The target was the Defence against restriction A N-terminal domain-containing protein from Enterobacteriaceae, or possibly one domain of it.

Target sequence: MYKDHFPQACPSSIKEGLSCWRVFIDMDVDNPSKIKTSVELIEVGVKTIRMKKNAAEGSEKTVFLVDKIPGITFIKIRPSDKKPSVWNTSISSFYKHDVEIGKTFPVGIRTTKSAAFRTATKKVEQSMQEYTDTIAKLENDYVKNETEIAEYKNELAAYQTILQTLKRMAKRHLKQ

Starting minibinder, 65 residues: MTKKQNDKLAQYLLEHLQDKLDSGEITREEWKERVAEYRELKKQQDKMSPDTYQKKLEALIDKYK

Predicted structure:
């Protein structure tokens, strides 16, 4: 079972223009024998905050978050235009997140880079342990599925590469 | 705005499928089947306009929710 490590409640101090963070992990399994990996730190911008209509006493606020991907979800200001960066008008739902103030952020989204990297690291460590356990079980089967074992081993190695990248990125970003 | 947008959207689709596999919401066989369906669409990417490819990619996204 996937477990959210170090969950964080959305603070009441959140406002439009603030940034949250999440770690995006890309594992391209198109070639099972050569899995390509990459790790990105994603800035998640607070786009709007809306009051719920007819909310009970103590008004509820919903925070709408969007992954900041230049040229896709928002347009960076050019100095000659003297205009602020603006969100694109058509944004895929995959880039969007929401949370009510006081409720837990979606998995992986945190208010600090440190918490985002810690969450991603624990997620990868959990996946690696599950892969290790599954490989051991498959290797102990009376009739071994060697293809399946090899695929799991390749994916585990990809996760090991991701973990090393996460640790390196965390050191780089947190020194600053 | 076209190929880069679709490439990023495809990366997010694969992240979503991986999350469902990790949560146990889908089996590994289901995950393999859904990844294979994406691969077949990707093979045809150069044979259609970026807008048509994006619509088909978004249809896969909706199908796999």
């Amino acid at each position: 079972m996937y477990k959210d490590h170090f969950p964080q409640a959305c603070p009441s101090s959140i406002k439009e223009g603030l940034s949250c963070w999440r770690v995006f992990i890309d594992m391209d399994v198109d070639n099972p024998s050569k899995i390509k990996t990459s790790v990105e730190l994603i800035e998640v911008g607070v786009k709007t905050i809306r009051m719920k209509k007819n909310a009970a006493e103590g008004s509820e606020k919903t925070v709408f978050l969007v992954d900041k991907i230049p040229g896709i979800t928002f347009i960076k200001i050019r100095p000659s235009d003297k205009k602020p960066s603006v969100w694109n008008t058509s944004i895929s739902s995959f880039y969007k997140h929401d949370v009510e103030i006081g409720k837990t952020f979606p998995v992986g989204i945190r208010t600090t880079k440190s918490a985002a990297f810690r969450t991603a690291t624990k997620k990868v460590e959990q996946s690696m342990q599950e892969y290790t356990d599954t490989i051991a079980k498959l290797e102990n089967d009376y009739v071994k599925n060697e293809t399946e074992i090899a695929e799991y081993k390749n994916e585990l190695a990809a996760y090991q590469t991701i973990l090393q990248t996460l640790k390196r990125m965390a050191k780089r970003h947190l020194k600053q | 705005m076209t190929k880069k947008q679709n490439d990023k959207l495809a990366q997010y689709l694969l992240e979503h499928l991986q999350d469902k596999l990790d949560s146990g919401e889908i089996t590994r066989e289901e995950w393999k089947e859904r990844v294979a369906e994406y691969r077949e669409l990707k093979k045809q990417q150069d044979k259609m306009s970026p807008d048509t490819y994006q619509k088909k990619l978004e249809a896969l996204i909706d199908k796999y929710k």

Every structure and effect described here came from computational prediction, not measurement.

## Step 1: Leu9, Ser23 and Ile61

This step changed the binder's leucine 9 to glutamate, serine 23 to threonine and isoleucine 61 to tryptophan. Predicted binding was enhanced. In helix 1, Leu9 had rested on target Tyr95; Glu9 kept that contact, reached Phe94 and hydrogen-bonded to Ser92. Thr23 settled against target Tyr2, while Trp61 in helix 3 offered target Phe94 a broader surface. All three were carried forward, making this variant the parent sequence.

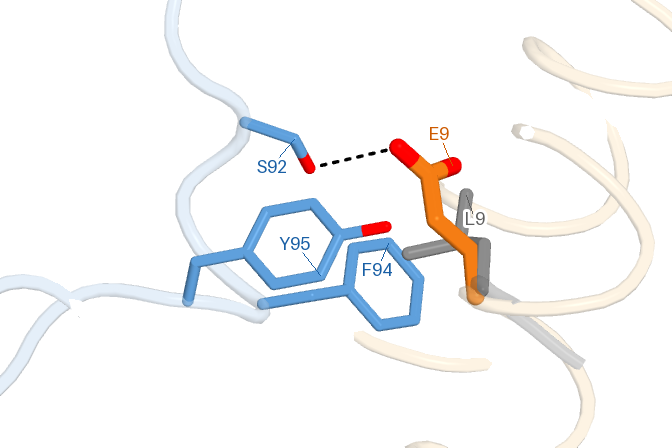
Leucine 9 to glutamate, with the old side chain gray, the new one orange, and target Ser92, Phe94 and Tyr95 blue. Throughout, dashed lines are the polar contacts of just the one model drawn; only those that persist from model to model count as bonds in the text.

## Step 2: Arg28 and Arg39

Mutating arginine 28 to leucine and arginine 39 to alanine appeared to compromise predicted binding. These helix 2 arginines had formed salt bridges, Arg28 with target Glu151 and Glu155, and Arg39 with target Asp30. Neither replacement kept a lasting contact, suggesting that these acidic patches favored long, positive side chains.

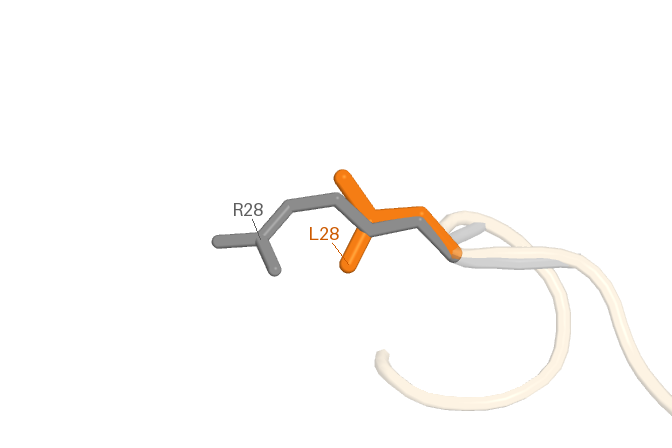
Arginine 28 to leucine, with the old binder overlaid on the new pose and no target residue near enough to draw.

## Step 3: Gln11, Glu15, Arg28 and Glu58

When glutamine 11 to lysine, glutamate 15 to methionine, arginine 28 to tyrosine and glutamate 58 to isoleucine entered the parent sequence, predicted binding declined sharply. Lys11 gained a salt bridge to target Asp26, but Met15 gave up one to target Arg22, and Tyr28 lost the arginine's contacts. Ile58 only grazed the target. Losing Arg28 was a plausible contributor again.

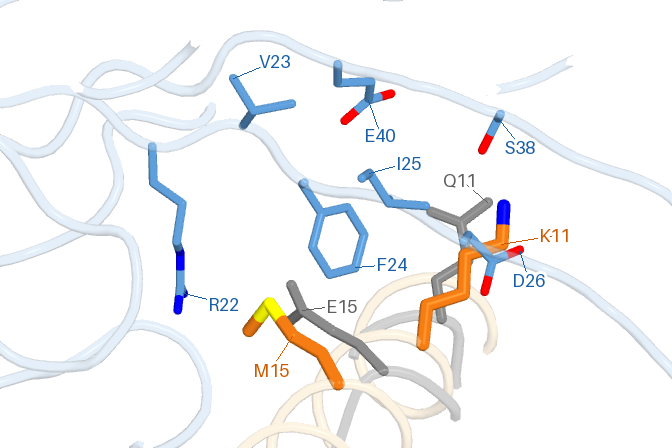
Glutamine 11 to lysine and glutamate 15 to methionine, near target Arg22, Phe24 and Asp26.

## Step 4: Gln5, Leu13 and Lys32

When glutamine 5 to methionine, leucine 13 to phenylalanine and lysine 32 to leucine were modeled, the complex was strongly destabilized. Met5 still lay against target Ile72, and position 13 still only brushed target Phe94. Leu32 lost the salt bridge to target Glu151, and binder Arg39 let go of target Asp30, so a looser helix 2 may have been responsible.

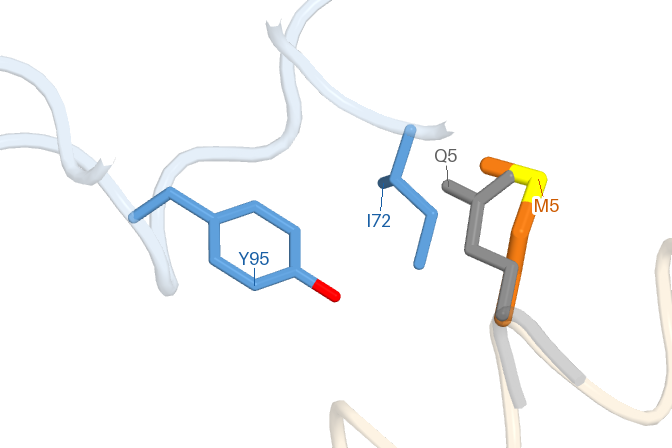
Glutamine 5 to methionine, beside target Ile72 and Tyr95.

## Step 5: Gln5, Glu9, Glu15 and Thr23

This step examined glutamine 5 to phenylalanine, glutamate 9 to leucine, glutamate 15 to methionine and threonine 23 to isoleucine. Predicted binding was enhanced, and the variant became the parent sequence. Phe5 lay on target Ile72, Leu9 on target Phe94 and Tyr95, Met15 on target Phe24, and Ile23 on target Val107. Together, this nonpolar packing apparently outweighed the lost bonds to target Ser92 and Arg22.

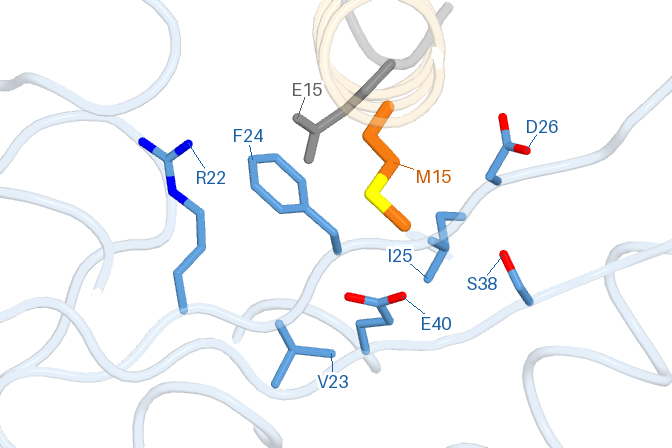
Glutamate 15 to methionine, near target Arg22, Phe24, Asp26 and Glu40.

## Step 6: His16, Asp22 and Arg39

Changing histidine 16 to asparagine, aspartate 22 to glutamate and arginine 39 to proline appeared to compromise predicted binding severely. Asn16 lost touch with target Phe24, and the longer Glu22 dropped hydrogen bonds to target Ser127 and Tyr159. Pro39 lost a salt bridge to target Asp28 and, lacking a backbone hydrogen-bond donor, may also have strained helix 2.

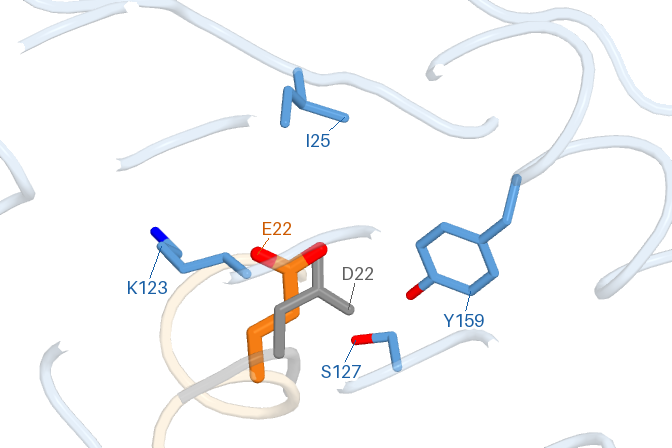
Aspartate 22 to glutamate, near target Lys123, Ser127 and Tyr159.

## Step 7: Leu14 and Met15

When leucine 14 to arginine and methionine 15 to glutamate were introduced, predicted binding improved. Leu14 had hardly reached target Asp26, whereas Arg14 formed salt bridges with both Asp26 and Asp28. Glu15 restored the pairing with target Arg22 while staying against Phe24. Matching both charges along this target strand probably helped, and both mutations joined the parent sequence.

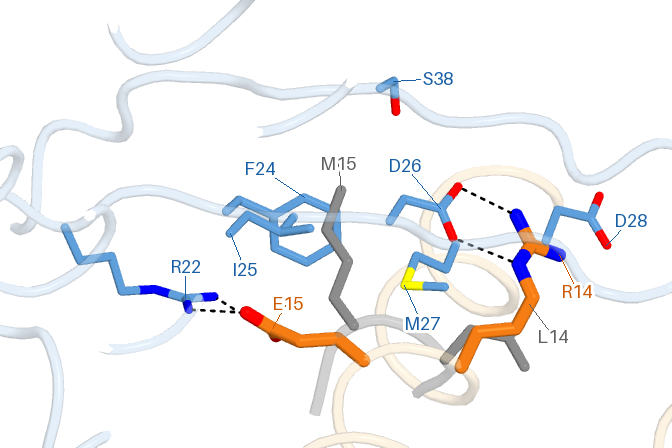
Methionine 15 to glutamate and leucine 14 to arginine, near target Arg22, Phe24, Asp26 and Asp28.

## Step 8: Gln11 and Ile23

When glutamine 11 to arginine and isoleucine 23 to serine were modeled, the complex's stability was essentially unaffected. Arg11 replaced a hydrogen bond to target Asp26 with salt bridges to Asp26 and Glu40 and a hydrogen bond to Ser38. Position 23 stayed at the fringe. The added bonds brought no evident net benefit, and the parent sequence was kept.

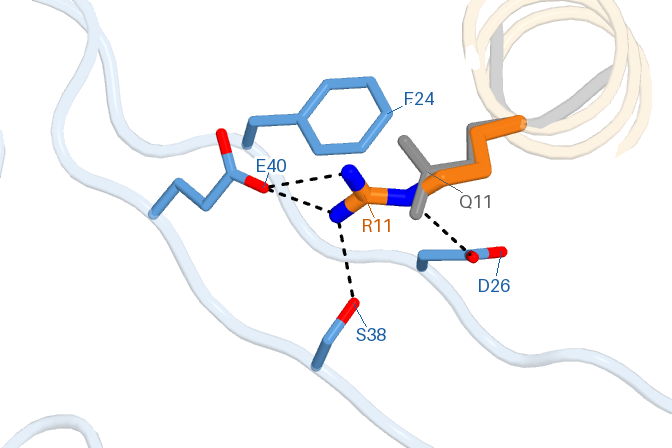
Glutamine 11 to arginine, near target Phe24, Asp26, Ser38 and Glu40.

## Step 9: Gln11, Arg14, Asp19 and Ile23

Here glutamine 11 to arginine was examined with arginine 14 to lysine, aspartate 19 to asparagine and isoleucine 23 to leucine. Predicted binding was diminished. Arg11 made its new bonds again and Leu23 remained peripheral. However, Lys14 no longer paired with target Asp26, and Asn19 reduced the salt bridge with target Lys123 to a hydrogen bond. Those weakened pairings were the likeliest cost.

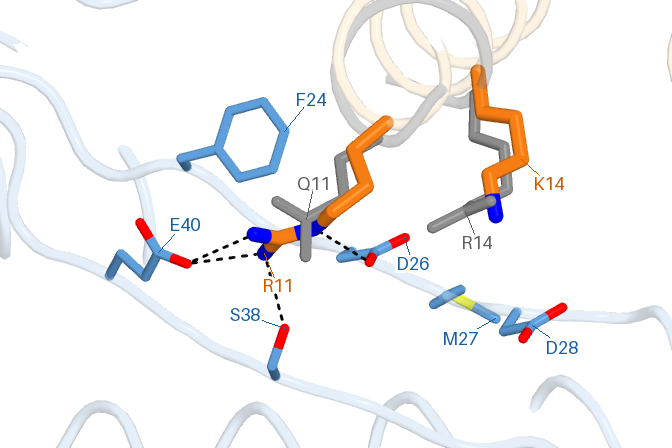
Glutamine 11 to arginine and arginine 14 to lysine, near target Asp26, Asp28 and Glu40.

## Step 10: Glu15, Asp19 and Gly24

Mutating glutamate 15 to aspartate, aspartate 19 to threonine and glycine 24 to isoleucine appeared to compromise predicted binding greatly. The variant could not be placed reliably on the target, leaving its contacts unknown. Possibly the first two mutations broke salt bridges to target Arg22 and Lys123, or isoleucine strained the binder loop where flexible glycine had sat.

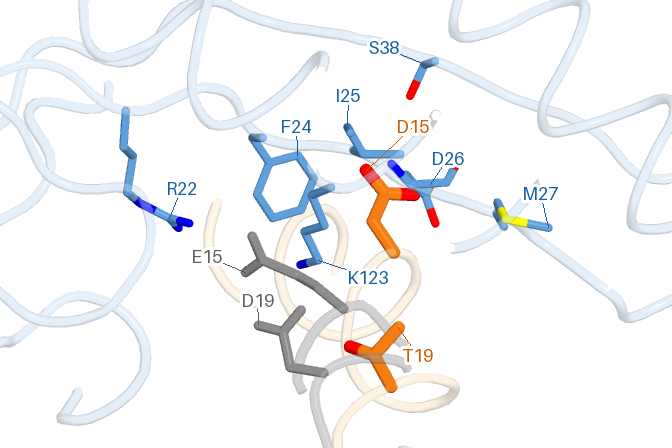
Aspartate 19 to threonine and glutamate 15 to aspartate, overlaid on the parent's pose near target Arg22, Phe24 and Lys123.

## Step 11: Leu13, Glu15, Ile23 and Leu57

When leucine 13 to isoleucine, glutamate 15 to leucine, isoleucine 23 to leucine and leucine 57 to methionine were introduced, predicted binding declined steeply. Leu15 stayed on target Phe24 but lost the bridge to Arg22, which binder Asp19 picked up. The other three positions had scarcely met the target, so the contacts did not explain so large a drop.

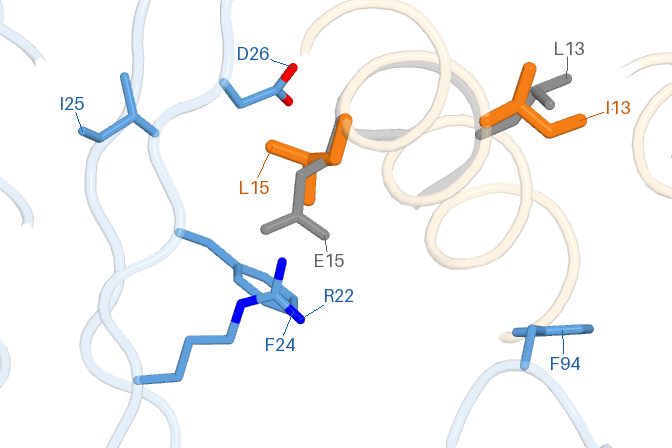
Glutamate 15 to leucine and leucine 13 to isoleucine, near target Arg22, Phe24 and Phe94.

## Step 12: Leu9 and Asp19

When leucine 9 to tryptophan and aspartate 19 to glutamate were modeled, the complex was destabilized. Trp9 still met target Phe94 and Tyr95, and Glu19 still paired with target Lys123. Some packing elsewhere was lost, including against target Val29 and Pro32. Tryptophan's bulk may have fitted poorly, but the contacts gave no clear cause.

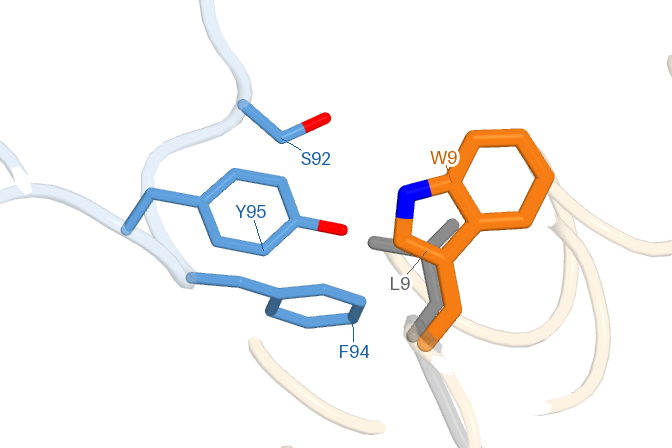
Leucine 9 to tryptophan, beside target Ser92, Phe94 and Tyr95.

## Step 13: Glu15 and Gln18

This step examined glutamate 15 to glutamine and glutamine 18 to arginine. Predicted binding was about the same, and neither was kept. Gln15 lost the salt bridge to target Arg22. Arg18 retained a hydrogen bond to target Tyr159, added one to Tyr131 and paired with Glu155. The gain and loss may have canceled.

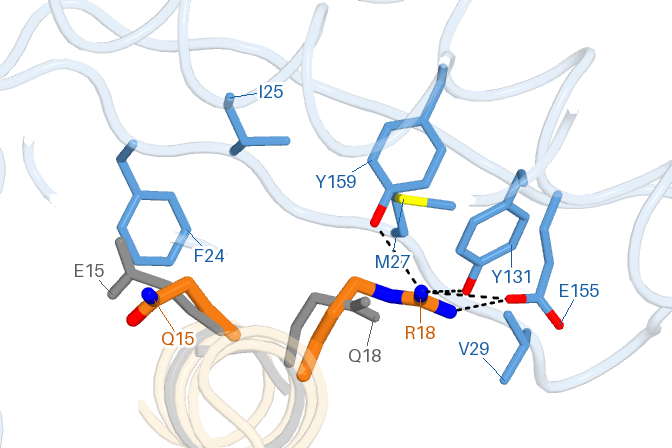
Glutamine 18 to arginine and glutamate 15 to glutamine, near target Phe24, Tyr131, Glu155 and Tyr159.

## Step 14: Leu13, Asp22 and Arg28

Changing leucine 13 to arginine, aspartate 22 to leucine and arginine 28 to leucine appeared to compromise predicted binding badly. Arg13 reached target Phe94, while Leu22 lost a salt bridge to target Lys123. Leu28 nestled against target Tyr131 and Tyr152 but could not reproduce arginine's hydrogen bonds to them or its bridge to Glu155. Packing seemed a poor substitute at position 28.

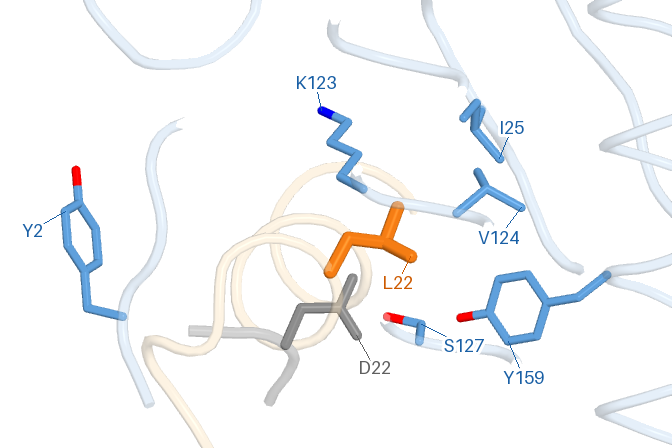
Aspartate 22 to leucine, near target Tyr2, Lys123 and Tyr159.

## Step 15: Phe5, Lys32, Val35 and Trp61

When phenylalanine 5 to tryptophan, lysine 32 to valine, valine 35 to tyrosine and tryptophan 61 to methionine were introduced, predicted binding held steady, so the parent sequence stayed. Trp5 and Met61 preserved contacts with target Ile72 and Phe94, respectively. Val32 lost the bridge to target Glu151, but Tyr35 added hydrogen bonds to target Asp28 and the Val29 backbone, perhaps supplying compensation absent in step 4.

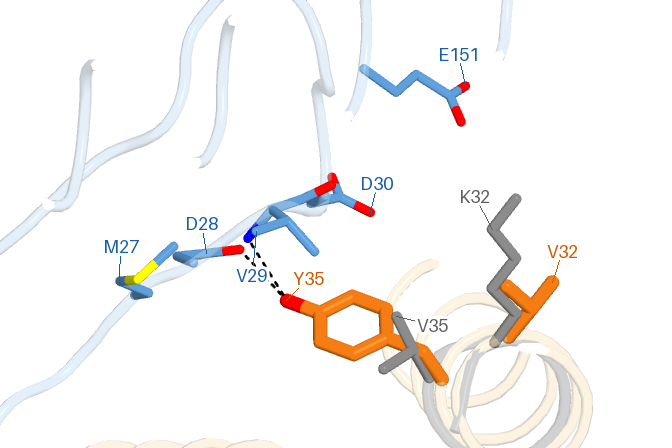
Valine 35 to tyrosine and lysine 32 to valine, near target Asp28, Val29 and Glu151.

## Step 16: Leu9, Asp19 and Asp22

When leucine 9 to lysine, aspartate 19 to glutamate and aspartate 22 to leucine were modeled, the complex was about as stable, and none was adopted. Lys9 touched target Phe94 but not Tyr95. Leu22 kept the backbone hydrogen bond to target Tyr2 and lost the bridge to Lys123, which binder Glu19 still engaged. One acidic partner for that lysine may have sufficed.

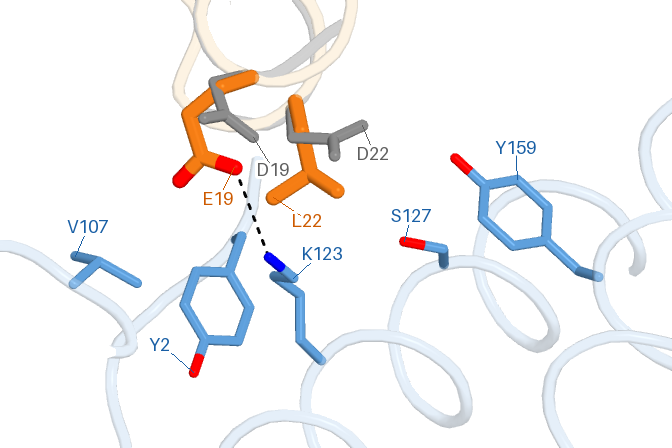
Aspartate 22 to leucine and aspartate 19 to glutamate, near target Tyr2 and Lys123.

## Step 17: Tyr12 and Trp61

Here tyrosine 12 to glutamate and tryptophan 61 to methionine were examined. Predicted binding was greatly diminished. Tyr12 had sat among target Phe24, Phe94 and Tyr95 and hydrogen-bonded to Asp67. Glu12 gained a bridge to target Arg22 but lost most of that packing and put a negative charge beside Asp67. Met61 stayed on target Phe94 and had been tolerated in step 15's combination, making Glu12 the likelier cause.

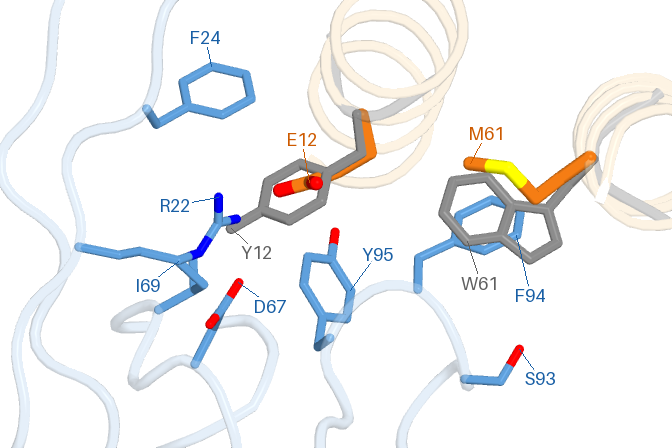
Tyrosine 12 to glutamate and tryptophan 61 to methionine, near target Arg22, Phe24, Asp67, Phe94 and Tyr95.

## The resulting design

The step 7 variant ranked best overall, with a confidently modeled interface and far better predicted binding than the start. It differed from the start by Phe5, Arg14, Ile23 and Trp61.

Final sequence: MTKKFNDKLAQYLREHLQDKLDIGEITREEWKERVAEYRELKKQQDKMSPDTYQKKLEALWDKYK

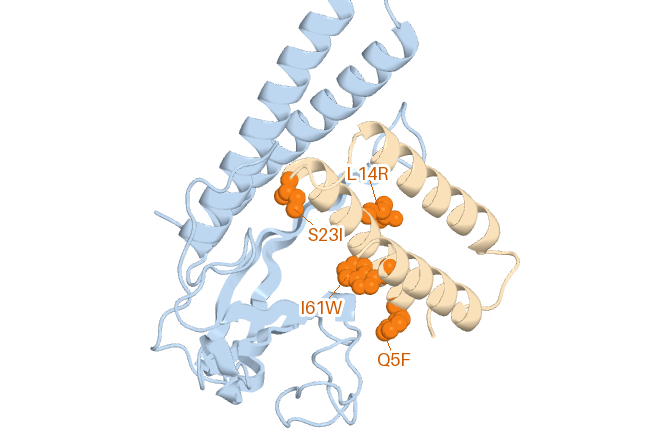
The final complex, with the target pale blue, the binder pale orange and side chains differing from the start as orange spheres.

## What this target wants

Every step combined mutations, so preferences at single positions remain inferences. The predictions favored nonpolar cover for target Ile72, Phe94 and Tyr95: an aromatic ring at binder position 5, leucine at 9, tyrosine at 12 and a large hydrophobic residue at 61. Position 9 also accepted long, charged side chains.

Elsewhere they favored matched charges. On helix 1, binder Lys8 faced target Glu40, Arg14 faced target Asp26 and Asp28, and acids at 15 and 19 faced target Arg22 and Lys123, although position 15 tolerated methionine or glutamine in some combinations. On helix 2, they favored keeping Arg28 and Arg39, since every variant lacking either ranked lower.

The predictions argued against proline in helix 2, an acid at position 12 beside target Asp67, and removing salt bridges without compensating contacts. They also suggested caution with binder Leu13: it made little target contact, yet every variant that replaced it fared far worse.